Engineer: The target is a bacterial methylated-DNA--[protein]-cysteine S-methyltransferase.

Target sequence: MANAKLKIDWAKYTPFQQKVYRAILKIPKGRVLTYGQVARKIGSPKAARAIGQAMKQNQDAPAIPCHRVVASNGLGGYSASGGLKRKLKLLKKEGYKK

Starting minibinder: SNDLSNEEILFEAQELKKMVRQARAEILNGEWGMDPQDAADSFALISDLKTSITIVMNSPRPSRRQVRALAAARRALIDKLFDVLDKND

Analyst: Every structure and outcome here is a computed prediction, not a laboratory measurement.

Engineer: Is Phe11Val + Leu16Arg + Ala23Gly in the binder harmful or helpful?

Analyst: Very harmful, by prediction. In helix 1, Phe11 rests against target Tyr35, Ala48 and Arg49, while Leu16 and Ala23 only graze the target. Valine offers less surface and glycine can loosen a helix, but the mutant has no reliable docking position, so the cause is uncertain.

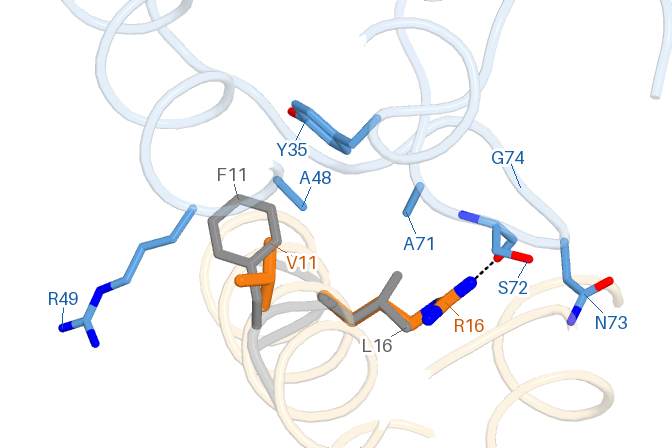
Phe11Val and Leu16Arg near target Tyr35, Ala48, Arg49 and Asn73, with old side chains gray, new ones orange and target residues blue. In every panel, a dashed line is a polar contact in that particular model; the description keeps to bonds found in a majority of the models.

Engineer: Is Glu12His + Glu26Trp + Ala71Ser worth synthesizing for tighter binding?

Analyst: No, it is predicted to bind worse. The binder shifts, with His12 leaving target Ala71 and Ser72 for Leu75 and Gly76. Trp26 still touches target Leu84 and Lys85 but loses glutamate's hydrogen bonds to their backbone. Ser71 gains one to target Gly74, apparently too little compensation.

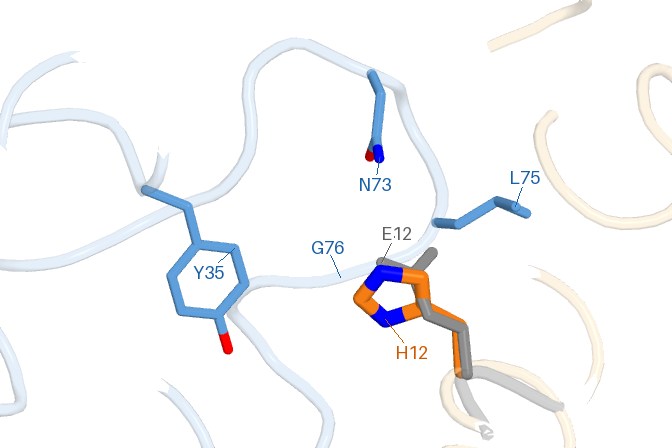
Glu12His near target Leu75 and Gly76, with the old binder laid onto the new pose.

Engineer: How would Leu4Asn + Leu81Phe + Leu85His change engagement?

Analyst: Predicted engagement weakens sharply, with no dependable pose. Leu4 only brushes target Ser72, but in helix 3, Leu81 and Leu85 both meet target Leu88, and Leu85 also lies against target Lys85 and Lys89. Rigid rings may fit this patch poorly.

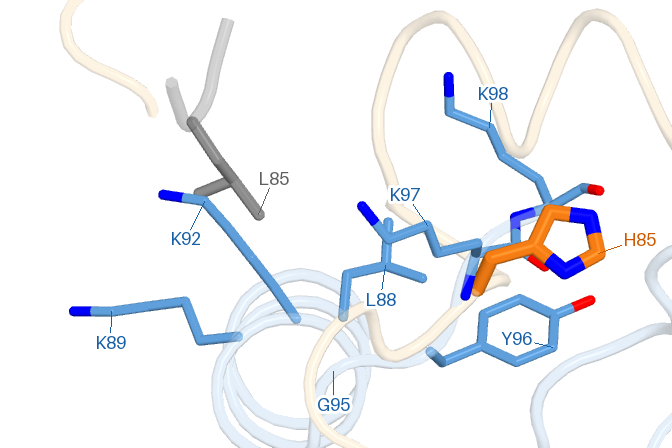
Leu85His near target Leu88, Lys89 and Lys92, with the mutant laid onto the earlier pose.

Engineer: Is Phe11Met + Glu31Gly + Val67Tyr a poorer binder than the starting design?

Analyst: Yes, poorer in the predictions, and its placement is uncertain. It removes the Phe11 ring, alters a loop residue whose backbone bonds to target Lys85, and adds bulk near target Asn73. Any could contribute.

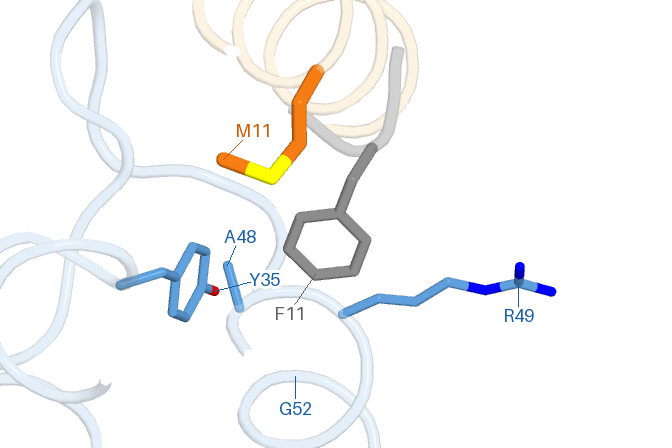
Phe11Met near target Tyr35, Ala48 and Arg49.

Engineer: Does Gln14Glu + Glu15Asp + Phe82Arg reduce affinity?

Analyst: No, predicted affinity rises, making this the current lead. Positions 14 and 15 go from glancing contacts to a Glu14 salt bridge with target Arg49 and an Asp15 hydrogen bond to target Tyr35. Arg82 trades phenylalanine's packing on target Leu88 and Lys92 for hydrogen bonds to the backbone of target Lys97 and Lys98. All three are plausible contributors.

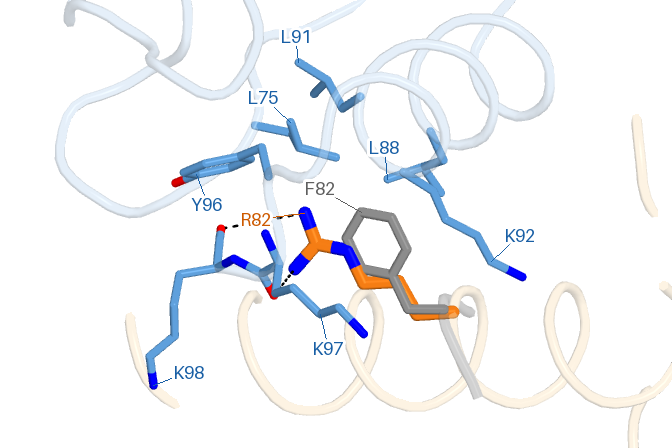
Phe82Arg near target Leu88, Lys92, Lys97 and Lys98.

Engineer: Does Asp35Ser help or harm?

Analyst: Neither, according to the predictions. Neither side chain at this loop position makes steady contact with the target, and the current lead stays.

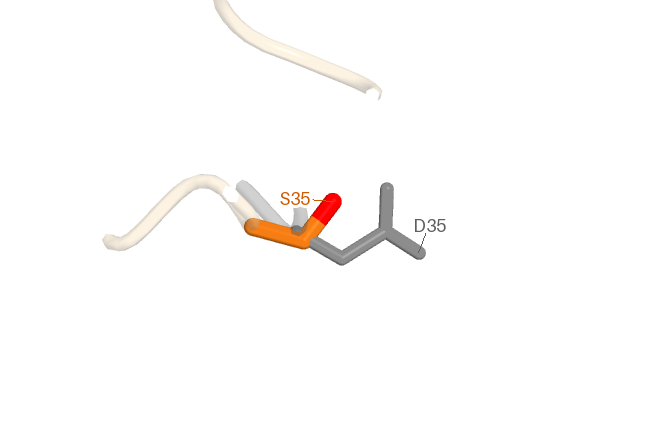
Asp35Ser, with no target residue close enough to draw.

Engineer: Would Leu28Glu be worth making for tighter binding?

Analyst: Probably not; predicted binding looks unchanged. This helix 1 position has no lasting target contact before or after, so Leu28 stays.

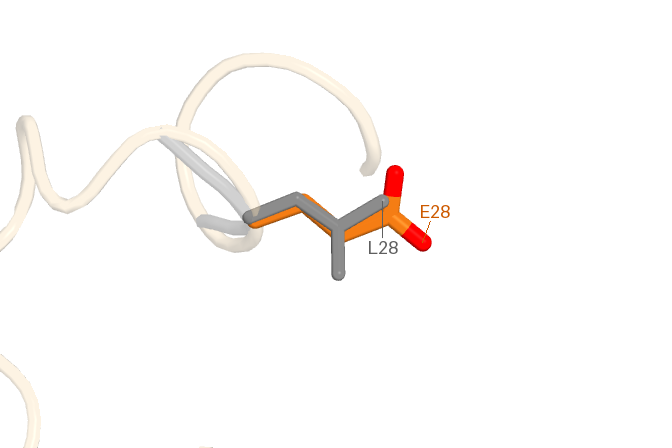
Leu28Glu, with no target residue within drawing range.

Engineer: What does Glu8Pro + Asp15Glu + Asp86Arg do to engagement?

Analyst: It greatly weakens modelled engagement. Glu15 loses the hydrogen bond to target Tyr35, and Arg86 replaces a salt bridge to target Lys92 with a like charge. Pro8 gives up light contacts around target Gly36 and may distort helix 1.

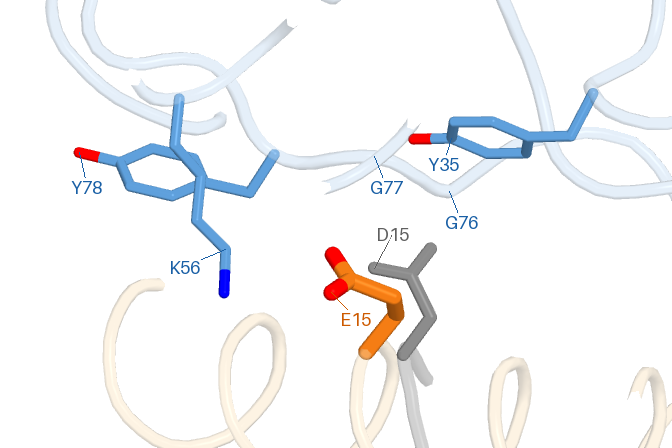
Asp15Glu near target Tyr35, Gly77 and Tyr78.

Engineer: Does Leu16Thr bind more poorly than the current lead?

Analyst: No, it is predicted to bind better and becomes the current lead. Neither residue steadily touches the target. Elsewhere, binder Ala71 gains contact with target Asn73 and binder Gln22 loses contact with target Tyr78, which hardly explains the gain.

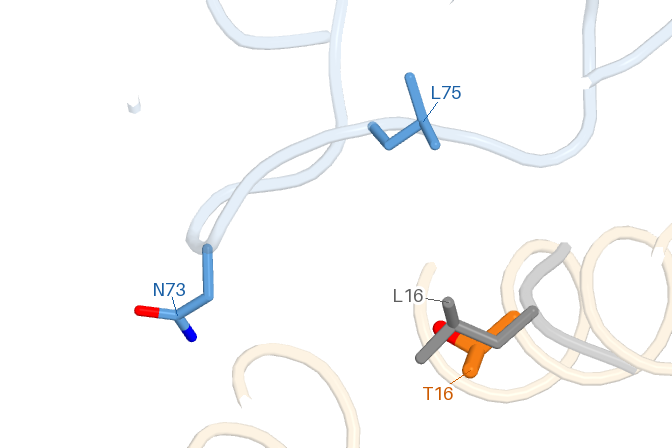
Leu16Thr near target Asn73 and Leu75.

Engineer: Does Ile78Arg lower affinity?

Analyst: No, computed affinity holds steady, and Ile78 stays. Arginine keeps the packing on target Gly74 and Leu75, presumably through its hydrocarbon stem, and reaches target Lys98. Meanwhile, binder Arg82 loses its hydrogen bond to that lysine's backbone, perhaps cancelling any benefit.

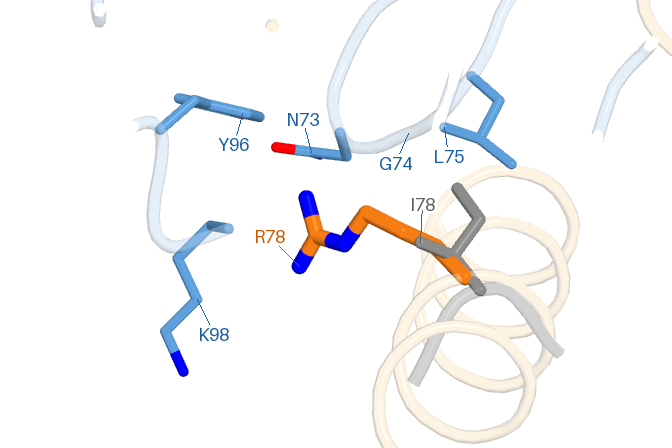
Ile78Arg near target Gly74, Leu75 and Lys98.

Engineer: Is Leu28Glu + Lys50Glu + Met57Leu helpful or harmful?

Analyst: Very helpful, the predictions say, and it becomes the current lead. None of these positions, one in helix 1 and two in helix 2, steadily contacts the target, but binder Gln22 now lies against target Tyr78 and Ser79 and bonds to the Ser79 backbone. Added negative charge may suit this lysine-rich target, though Leu28Glu alone looked neutral earlier and the cause remains unclear.

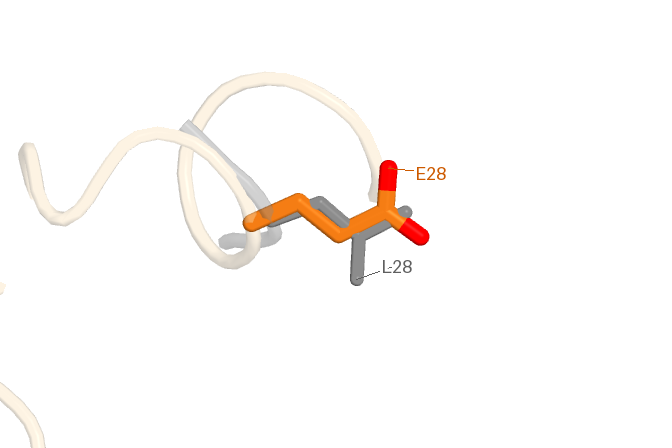
Leu28Glu, with no target residue near enough to show.

Engineer: For tighter binding, is Phe11Glu + Met19Val + Arg82Glu worth synthesizing?

Analyst: No, it is expected to bind far worse. Glu11 loses target Tyr35, the shorter Val19 loses target Gly76, and binder Glu14 no longer pairs with target Arg49. Glu82 swaps a backbone hydrogen bond for a salt bridge with target Lys98, but that seemingly cannot offset the losses along helix 1.

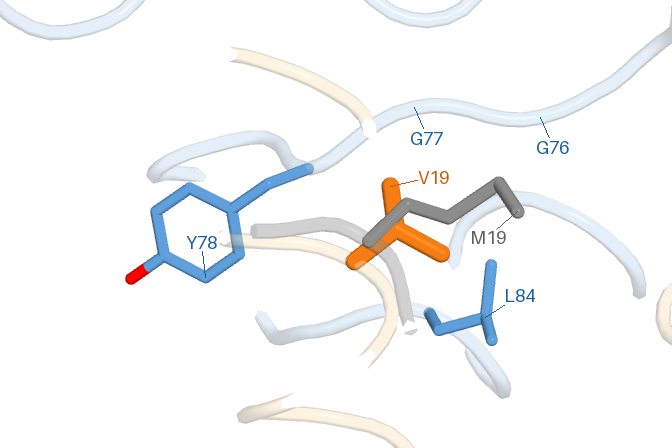
Met19Val near target Gly76, Gly77 and Leu84.

Engineer: How does Phe11Ile + Met19Phe + Leu57Ile affect engagement?

Analyst: Computed engagement falls steeply. Ile11 keeps only target Ala48, Phe19 trades target Gly77 for Leu75, and position 57 remains out of contact. The Glu14 salt bridge disappears again, suggesting that Phe11 and Met19 help seat the helix, though neither is changed alone.

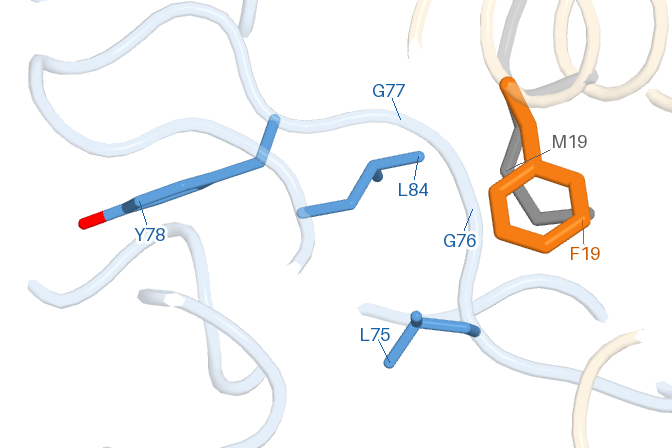
Met19Phe near target Leu75, Gly76, Gly77 and Leu84.

Engineer: Is Glu26Asp a poorer binder than the current lead?

Analyst: Yes, far poorer by prediction. Glu26 hydrogen-bonds to the backbone of target Leu84 and Lys85, whereas Asp26 makes no steady contact, and binder Gln22 also loses its hold on target Tyr78 and Ser79. The charge is identical, so being one carbon shorter likely leaves aspartate out of reach.

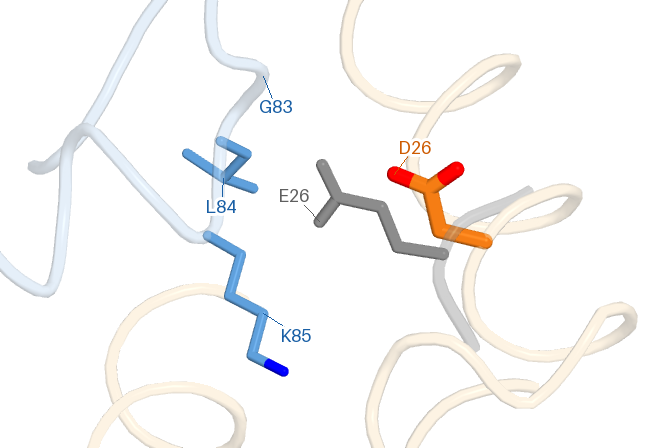
Glu26Asp near target Gly83, Leu84 and Lys85.

Engineer: Does Glu7Leu + Asp15Glu + Asp86Arg cost affinity?

Analyst: Yes, predicted affinity drops heavily. Leu7 loses faint contacts with target Lys46 and Arg49. Glu15 still touches target Tyr35 but loses the hydrogen bonds to it and to the target Tyr78 backbone, while Arg86 forfeits the salt bridge to target Lys92. Those two mutations have only appeared together, so their shares cannot be separated.

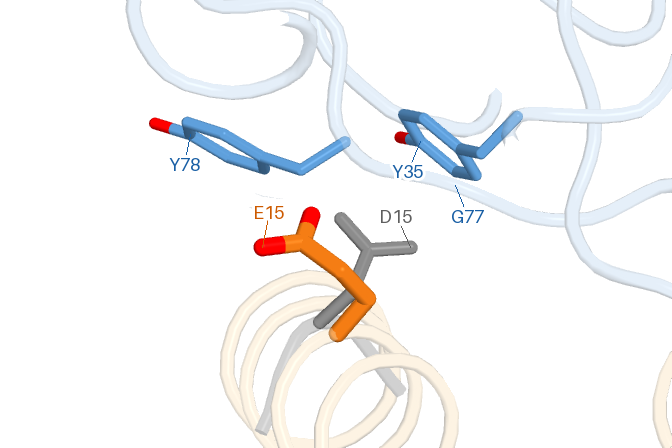
Asp15Glu beside target Tyr35, Gly77 and Tyr78.

Engineer: Is Asp15Ala harmful or helpful?

Analyst: Very harmful, in the predictions. Alanine touches target Gly77 but cannot make aspartate's hydrogen bonds to target Tyr35 and Tyr78, and binder Glu8, Met19 and Gln22 lose contacts too. This single mutation suggests that Asp15 anchors helix 1.

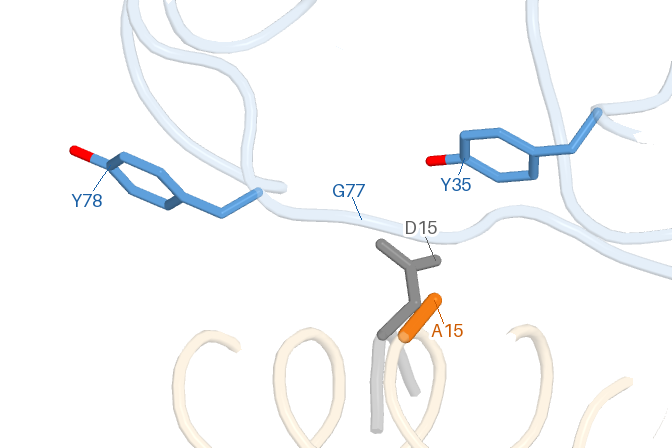
Asp15Ala near target Tyr35, Gly77 and Tyr78.

Engineer: Which design is best overall?

Analyst: The one carrying Gln14Glu + Glu15Asp + Leu16Thr + Leu28Glu + Lys50Glu + Met57Leu + Phe82Arg. It has a confidently modelled interface and is predicted to bind far better than the start.

Final sequence: SNDLSNEEILFEAEDTKKMVRQARAEIENGEWGMDPQDAADSFALISDLETSITIVLNSPRPSRRQVRALAAARRALIDKLRDVLDKND

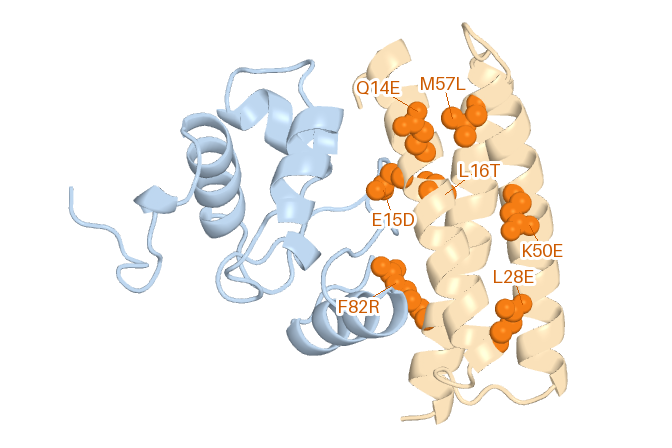
The whole final complex, with the target pale blue, the binder pale orange and side chains that differ from the start as orange spheres.

Engineer: What does this target want from a binder?

Analyst: The predictions favor acids of the right length on helix 1: short Asp15 for target Tyr35 and Tyr78, and longer Glu26 for the backbone of target Leu84 and Lys85. Single mutations support both.

Less directly, they favor aromatic Phe11 against target Tyr35, Ala48 and Arg49, flexible Met19 over target Gly76, Gly77 and Leu84, and hydrogen bonds from Glu12 and Gln22 to target Ser72 and Ser79. Glu14 supplies an acid for target Arg49. On helix 3, they favor leucines at 81 and 85 against target Leu88, Arg82 reaching the target Lys98 backbone, and Asp86 paired with target Lys92. Positions outside the interface can matter too, as Thr16 shows.

They argue against shortening Glu26 or removing Asp15's carboxylate and, more tentatively, against lengthening Asp15, replacing the Phe11 ring or facing target Lys92 with a positive charge.